# Binding an exposed strand on a RiboL-PSP-HEPN domain

An exposed β-strand poses a chemical problem for a binder. Its backbone amides and carbonyls must exchange water for well-aligned hydrogen-bond partners, while the side chains around them need neighbours of suitable shape and charge. On this target, a RiboL-PSP-HEPN domain-containing protein from Pseudomonadota, the site was a short strand bearing both basic and hydrophobic residues, flanked by loops of mixed polarity.

Target sequence: MDDFLERIYLDQAKQECEACFEAIKEFNGALERERSKDPFAHATALVHHAAAVSRIFWPPGGRDKHARQRAHRRGEALRKALSVSTDHPVQARTLRDHFEHFDERLDDWAERSKNRNIVRKLLGPRSAIGGDAIQDEDIIHHYDPETKIYAFRGEKFDVQALASGLEDLYAKIAARLAELDRRRFGGDG

Starting minibinder, 66 residues: REAEVREVLVKGQDYFSKILKGREFTIEVWFDEASGLWRVRVYYLVGDKVYYGEFLLDEVLYELRK

Predicted complex (target, then binder):
Amino acid sequence: MDDFLERIYLDQAKQECEACFEAIKEFNGALERERSKDPFAHATALVHHAAAVSRIFWPPGGRDKHARQRAHRRGEALRKALSVSTDHPVQARTLRDHFEHFDERLDDWAERSKNRNIVRKLLGPRSAIGGDAIQDEDIIHHYDPETKIYAFRGEKFDVQALASGLEDLYAKIAARLAELDRRRFGGDG
Amino acid sequence: REAEVREVLVKGQDYFSKILKGREFTIEVWFDEASGLWRVRVYYLVGDKVYYGEFLLDEVLYELRK
Repeated sequence: MDDFLERIYLDQAKQECEACFEAIKEFNGALERERSKDPFAHATALVHHAAAVSRIFWPPGGRDKHARQRAHRRGEALRKALSVSTDHPVQARTLRDHFEHFDERLDDWAERSKNRNIVRKLLGPRSAIGGDAIQDEDIIHHYDPETKIYAFRGEKFDVQALASGLEDLYAKIAARLAELDRRRFGGDG
Repeated sequence: REAEVREVLVKGQDYFSKILKGREFTIEVWFDEASGLWRVRVYYLVGDKVYYGEFLLDEVLYELRK
């Protein structure tokens, strides 16, 4: 991959990281309880932009062999340039997949819910609500500000690890872009 | 839909009191223009912190009418 193409991909990834940071800022601001502010909307934005970053460095599989191999070569080249492994916290897209396939997750809930209670959003400790009538799987989106654990129908996600991974990746992108700038100003074309 | 909002604000007191294990709470109902859905948010206290659960109006009405 030449320096021009590398810069194009890194600039895009940088922009998506910056959108993630804005979503995190808005998420934390919305935890202050105003009705017009919805932290769960900002969590959706965060995982959307984080998935865009993830697809640049760890591209998903495709059915077309040429497109798959082309994407794999690009992802590998960018990961090598940044010294980033295949087990980086930004790689995983599990929570975004739940948001994107929400209709199938609702179908699962409809088949399995004992009492058909549903809580769309819960902000606060799980222990504050319940009794036997509300199961973890009945709570679609849950965030506990004290533990900082996000849950989707009882499946837990460490959004702090995602945020830390985005910061790590952003710093590596910035360092690599600075290196590419030094090559250009070094006058060796 | 005014009558249904009143139904939730009145009949919802016993229902949410049970869900919240007797904690103090406030019920708000509004039309969310972005989604086109009527929403119910129940704010509650744990110590000095204010938290909430959120539902759709029709889901709460279903529970109240069982």

Every structure and every effect on binding described here came from computation, and none was measured. Each variant was compared with the parent sequence, meaning the best design up to that point. All replacements were in the binder; residues numbered above 66 belong to the target, and lower-numbered target residues are labelled as such.

## 1. Lys21Ala and Glu59Tyr

Lys21, in a binder loop, hydrogen-bonded to the backbone of target Ser127. Glu59, in helix 2, lay against Ile118 and formed a salt bridge with Arg120. With both replacements included, the binder was predicted to underperform the parent sequence.

Ala21 made no lasting contact, while Tyr59 touched Ile118 and hydrogen-bonded to Asn117. The new bond apparently did not repay the lost polar contacts, although neither replacement could be blamed alone.

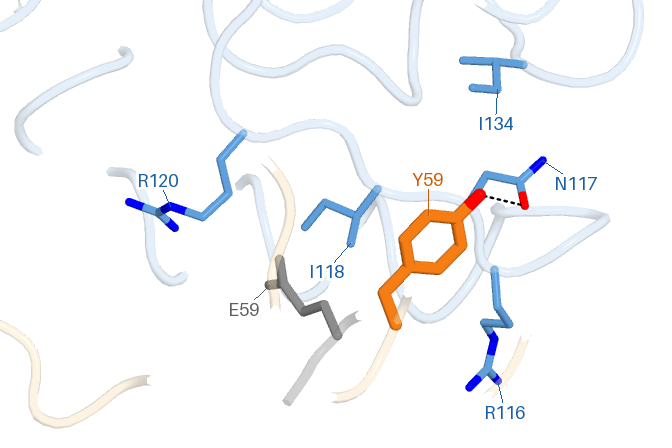
Glu59Tyr near target Asn117, Ile118 and Arg120, with the old side chain gray, the new one orange and target residues blue. In every panel, a dashed line is a polar contact in that particular model; the text follows the consensus of the predictions, so the two can differ.

## 2. Tyr44Phe and Glu54Lys

Tyr44, in strand 2, rested on target Leu122 and Ala128 and hydrogen-bonded to the Leu123 backbone. Glu54, in strand 3, paired with the backbone of Arg120 and Lys121 and formed a salt bridge with Lys121. Carrying both replacements, the binder was probably weaker than its parent, according to the prediction.

Phe44 kept the packing but lost the hydrogen bond. Lys54 kept the backbone pairing but placed a positive charge beside Lys121, a likely penalty.

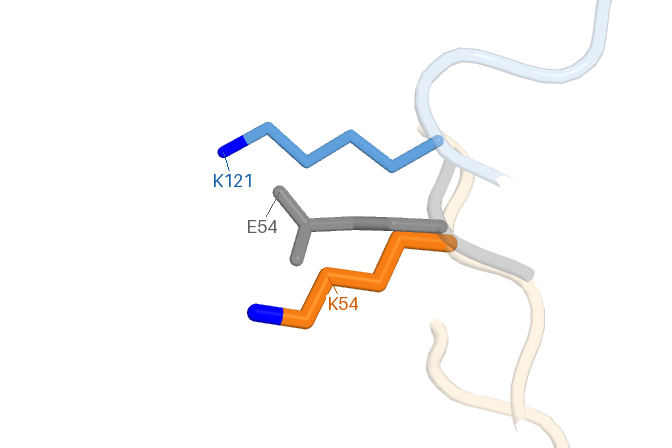
Glu54Lys beside target Lys121.

## 3. Tyr52Arg and Leu56Asp

In strand 3, Tyr52 contacted target Phe40 and Leu123 and paired with the latter's backbone, while Leu56 leaned on Arg120. Compared with the parent sequence, these replacements produced far looser predicted binding.

No reliable bound arrangement emerged. Substituting charged groups for two packing side chains may have undermined the strand pairing.

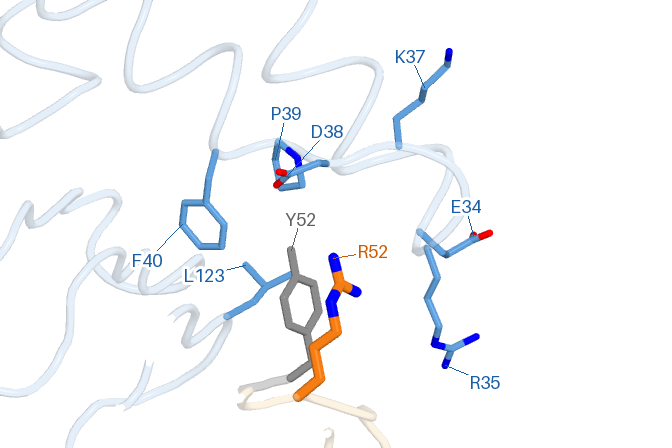
Tyr52Arg near target Pro39, Phe40 and Leu123.

## 4. Gly53Ala and Glu59Arg

Gly53, in strand 3, only grazed target Lys121 and Leu122; Glu59 contacted Ile118 and Arg120. When this variant was set against the parent sequence, its computed binding was superior, and both replacements were carried forward.

Ala53 still made only glancing contact. Arg59 stayed against Ile118 and traded the salt bridge for a hydrogen bond to the Arg116 backbone, while binder Phe55 gained contact with Ile118. Alanine may have steadied the strand, being less flexible than glycine, but its contribution was not isolated.

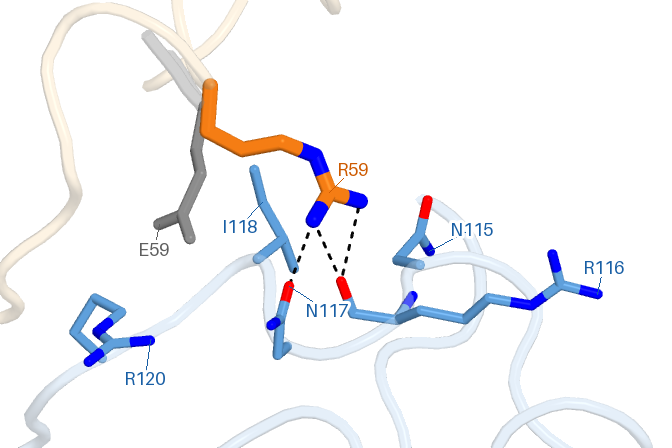
Glu59Arg near target Arg116, Ile118 and Arg120.

## 5. Ala53Tyr and Glu54Asp

Ala53 lightly touched target Val119, Lys121 and Leu122, and Glu54 held its backbone pairing and salt bridge. The double mutant was expected to bind far less avidly than the parent sequence.

The binder could not be placed with confidence. Tyrosine may have crowded the paired strands, and aspartate, one methylene shorter than glutamate, may have reached Lys121 poorly.

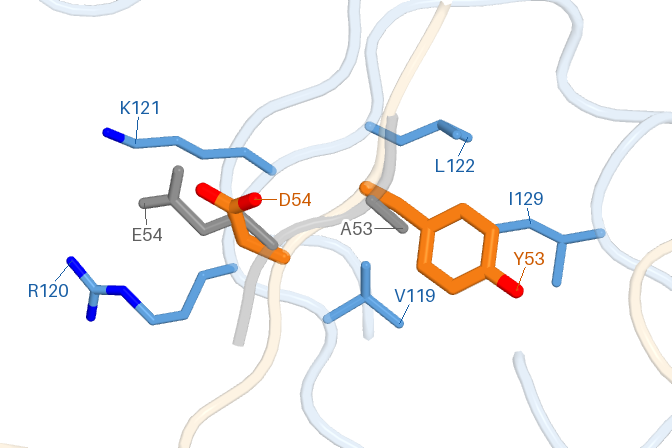
Ala53Tyr and Glu54Asp near target Val119, Lys121 and Leu122.

## 6. Glu54Thr and Phe55Leu

Glu54 paired its charge with target Lys121, and its strand neighbour Phe55 covered Ile118 and Val119. With these replacements included, the binder was predicted to fall far short of the parent sequence.

The complex was too uncertain to interpret. Threonine could not have supplied the salt bridge, and leucine offered less packing surface, so either might have contributed.

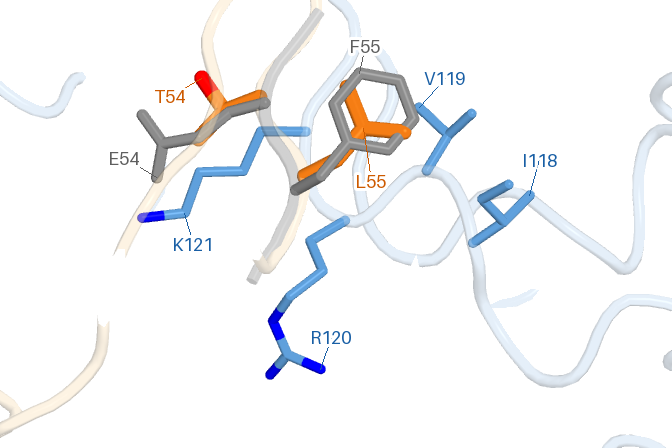
Glu54Thr and Phe55Leu along target Ile118 to Lys121.

## 7. Arg59Pro and Glu63Asp

In helix 2, Arg59 and Glu63 both touched target Ile118, and Arg59 also bonded to the Arg116 backbone. Carrying this pair, the binder was modelled as much weaker than its parent.

Neither new residue held a steady contact. Binder Leu56 gained a backbone bond with Ile118, but the Glu54 salt bridge disappeared. Proline, which lacks an amide hydrogen, plausibly disturbed the helix.

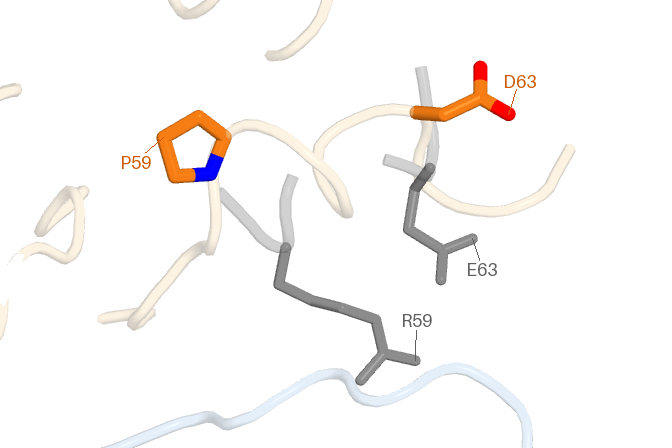
Arg59Pro and Glu63Asp, with the old binder superimposed on the new pose and no target residue near enough to draw.

## 8. Val46Ala and Glu54Ser

Val46, in strand 2, sat against target Pro125, while Glu54 engaged Arg120 and Lys121. Relative to the parent sequence, the two replacements produced looser computed binding.

Ala46 still reached Pro125, and Ser54 preserved the backbone pairing. The missing salt bridge was the likeliest cause, although the smaller side chain at 46 could have contributed.

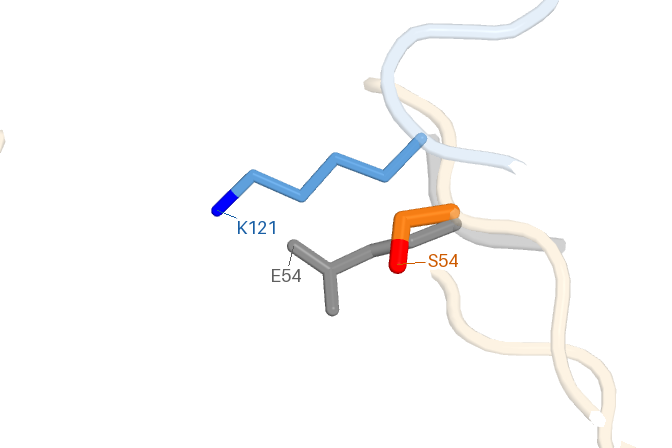
Glu54Ser beside target Lys121.

## 9. Tyr44Asn and Phe55Ile

Tyr44 contacted target Leu122, Leu123 and Ala128, and Phe55 lay over Ile118 and Val119. Set against the parent sequence, this variant was far inferior in predicted binding.

No dependable pose was obtained. Small, polar asparagine was probably a poor substitute for a ring on a hydrophobic patch, but isoleucine's share of the loss remained unknown.

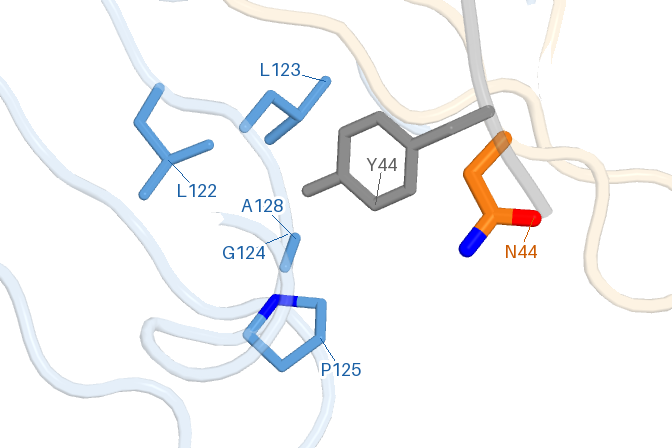
Tyr44Asn near target Leu122, Leu123 and Ala128.

## 10. Arg41Gly and Glu54Gln

Arg41, in strand 2, just brushed target Arg35 and Ser36, and Glu54 formed its salt bridge with Lys121. This mutant was expected to bind less avidly than the parent sequence.

Gly41 had no steady contact, and Gln54 kept the backbone bonds without the salt bridge. Contacts from Tyr52 to target Phe40 and from Arg59 to Arg116 also lapsed. Glutamine's similar size pointed to charge as important at 54, though glycine may also have loosened strand 2.

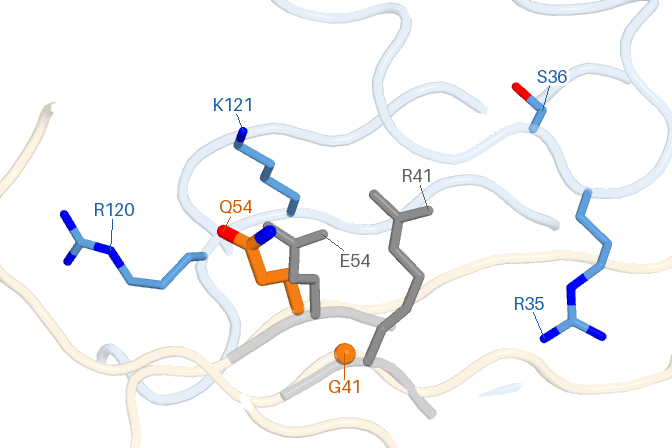
Arg41Gly and Glu54Gln near target Arg35, Ser36, Arg120 and Lys121.

## 11. Tyr51Thr and Glu54Asp

Tyr51, in strand 3, spread across target Leu123, Gly124, Pro125 and Pro145, while Glu54 engaged Lys121. With both replacements present, the binder was predicted to underperform its parent by a wide margin.

Thr51 touched only Leu123, hydrogen-bonding to its backbone, and Asp54 formed no salt bridge despite its charge. Binder Tyr52 and Arg59 also lost packing. Both new side chains appeared too short for their predecessors' roles.

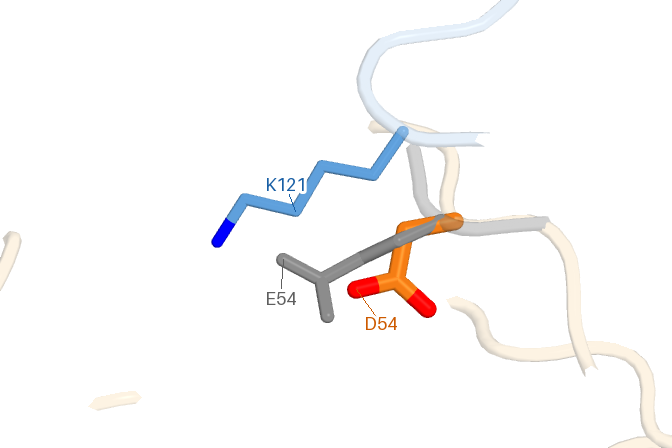
Glu54Asp beside target Lys121.

## 12. Ile19Leu and Arg59Glu

Ile19, in helix 1, nestled against target Ile129 and Ile134 and shared a backbone hydrogen bond with Gly130. Arg59 contacted Arg116 and Ile118. Carrying these replacements, the binder was predicted to be stronger, and it became the parent sequence.

Leu19 kept the same partners, Glu59 regained the Arg120 salt bridge, and binder Lys66 again bonded to the Asn115 backbone. The restored charge pair was a plausible reason, which would suggest that Ala53 drove the gain in variant 4, but leucine may also have fitted better.

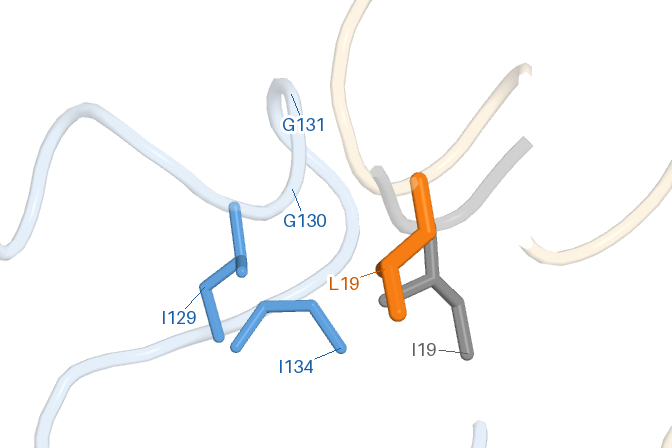
Ile19Leu near target Ile129, Gly130 and Ile134.

## 13. Phe55Lys and Glu63Gln

Phe55 now rested on target Val119, and Glu63 only skimmed Asn115, Arg116 and Asn117. Compared with the parent sequence, the replacements produced tighter predicted binding, and both were kept.

Lys55 hydrogen-bonded to Asn117 and the Ile118 backbone. Gln63 lay against Asn117 and bonded to the backbone of Asn115 and Arg116, while binder Tyr15 gained a bond to Asn117. This target loop seemed to suit hydrogen-bond donors, which both new side chains supplied.

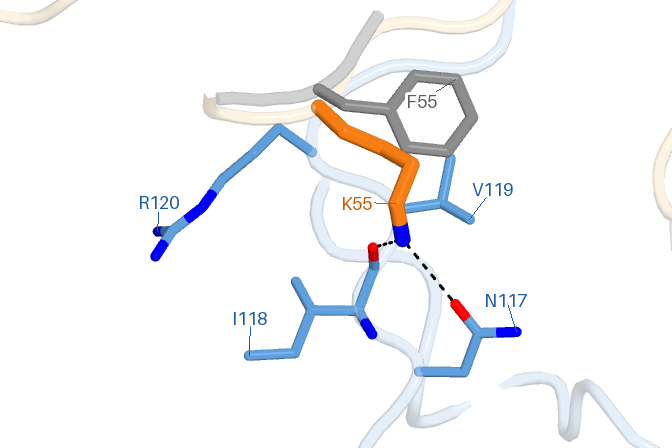
Phe55Lys near target Asn117, Ile118 and Val119.

## 14. Trp30Phe and Tyr44Phe

Trp30, in strand 1, scarcely reached target Arg35; Tyr44 touched Leu122 and Ala128 and bonded to Leu123. Set against the parent sequence, the variant was essentially indistinguishable in computed binding and was not adopted.

Phe30 had no regular partner, and Phe44 retained only Ala128. The tyrosine hydroxyl thus seemed dispensable, making Glu54Lys the likelier cause of the loss in variant 2.

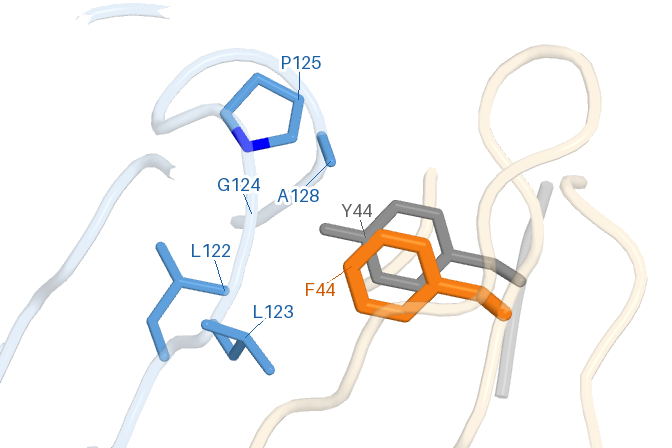
Tyr44Phe near target Leu122, Leu123 and Ala128.

## 15. Leu20Ile and Glu59Trp

Leu20, in helix 1, made marginal contact with target Ala128 and Ile129. Glu59 lay against Ile118 and its salt-bridge partner Arg120. The mutant was expected to bind less avidly than the parent sequence.

Ile20 remained peripheral, while Trp59 extended the packing to Ile140 but gave up the salt bridge. The added surface may not have compensated, or β-branched isoleucine may have strained helix 1.

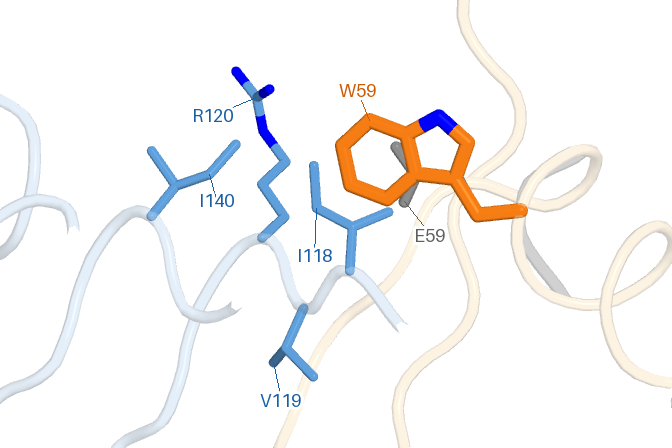
Glu59Trp near target Ile118, Arg120 and Ile140.

## 16. Arg23Asn and Val50Leu

Arg23, in a loop, only grazed target Ala128, and Val50, in strand 3, had no consistent target contact. With this pair included, the binder was predicted to track the parent sequence closely, so the parent was retained.

Asn23 stayed marginal. Leu50 and binder Tyr43 both engaged target Arg33, but contacts with target Phe40 and Pro125, from Tyr52 and Val46 respectively, were lost, as was the Tyr44 hydrogen bond. Gains and losses apparently cancelled.

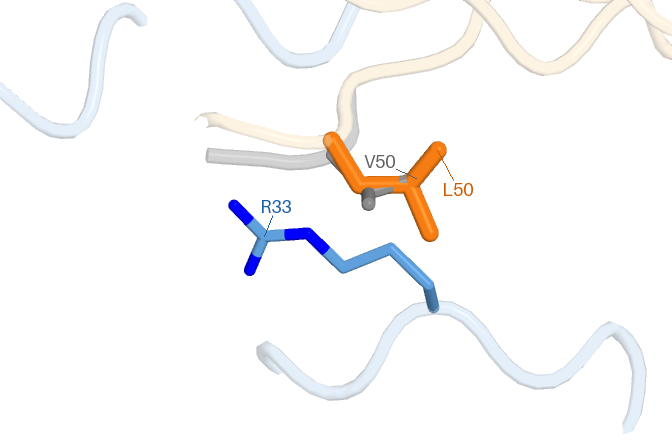
Val50Leu beside target Arg33.

## 17. Glu59Leu and Tyr62Ile

In helix 2, Glu59 engaged target Ile118 and Arg120, and Tyr62 rested on Arg116. Carrying both replacements, the binder was modelled as far weaker than its parent.

No trustworthy complex was available to explain this. Because variant 4 had tolerated losing Glu59, removal of the Tyr62 ring, or of both polar groups together, may have mattered.

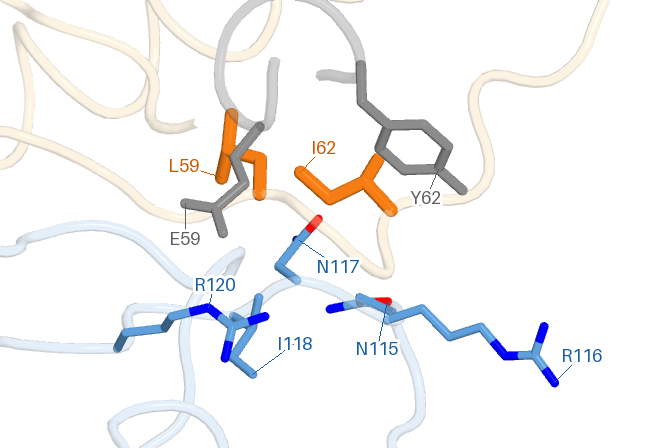
Glu59Leu and Tyr62Ile near target Arg116, Ile118 and Arg120.

## 18. Glu54Lys and Lys55Arg

Glu54 formed its salt bridge with target Lys121, and Lys55 bonded to Asn117 and Ile118. Compared with the parent sequence, these replacements produced looser predicted binding.

Arg55 preserved those hydrogen bonds and added contact with Val119. Lys54 kept the backbone pairing without the salt bridge, and binder Leu56 lost contact with Arg120. Charge reversal at 54 was again the likelier cause.

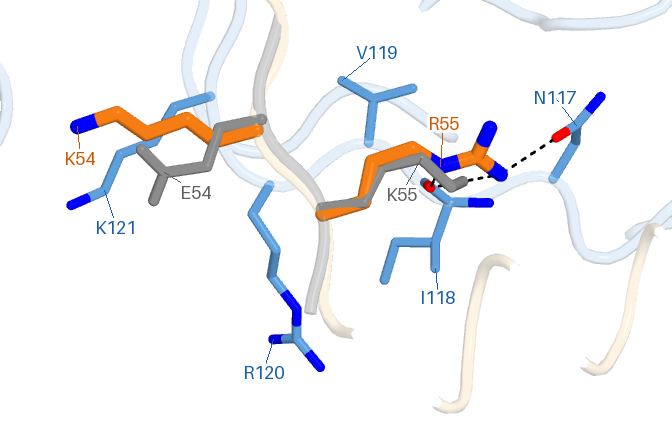
Glu54Lys and Lys55Arg along target Asn117 to Lys121.

## The best design and what the target wanted

Variant 13 was the best overall, with a confidently modelled interface and far better predicted binding than the start. It carried Ile19Leu, Gly53Ala, Phe55Lys and Glu63Gln, position 59 having returned to glutamate.

Final sequence: REAEVREVLVKGQDYFSKLLKGREFTIEVWFDEASGLWRVRVYYLVGDKVYYAEKLLDEVLYQLRK

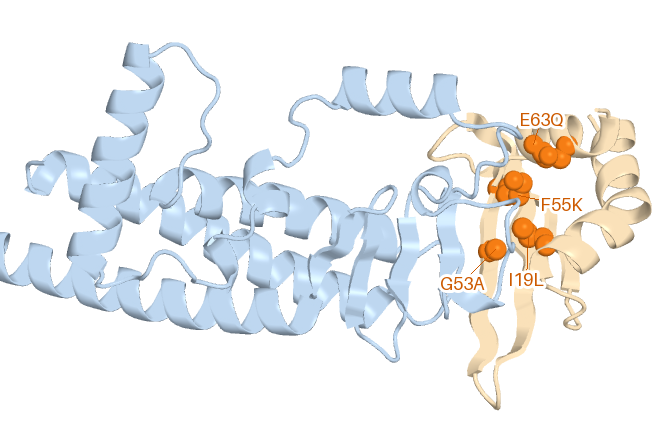
The final complex, with the target pale blue, the binder pale orange and side chains that differ from the start as orange spheres.

Because replacements came in pairs, preferences at single positions remained inferences. The predictions favored a binder strand paired with the target backbone at Arg120, Lys121 and Leu123, with tyrosines at 51 and 52 for packing and a small residue, alanine, at 53. The most consistent preference was for glutamate at 54, which had both the charge and the reach for Lys121; every variant that replaced it fared worse.

Around that strand, the predictions favored an aromatic ring at 44, an aliphatic residue at 19 against Ile129 and Ile134, and hydrogen-bond donors at 55 and 63 facing the Asn115 to Ile118 loop. Glutamate at 59 near Arg120 appeared useful though not essential, with Tyr62 alongside it on Arg116. They disfavored variants that put bulk at 53, charges at 52 and 56, or proline in helix 2, and those that stripped the rings from 44, 51 or 62 or traded the salt bridge at 59 for a large hydrophobic side chain.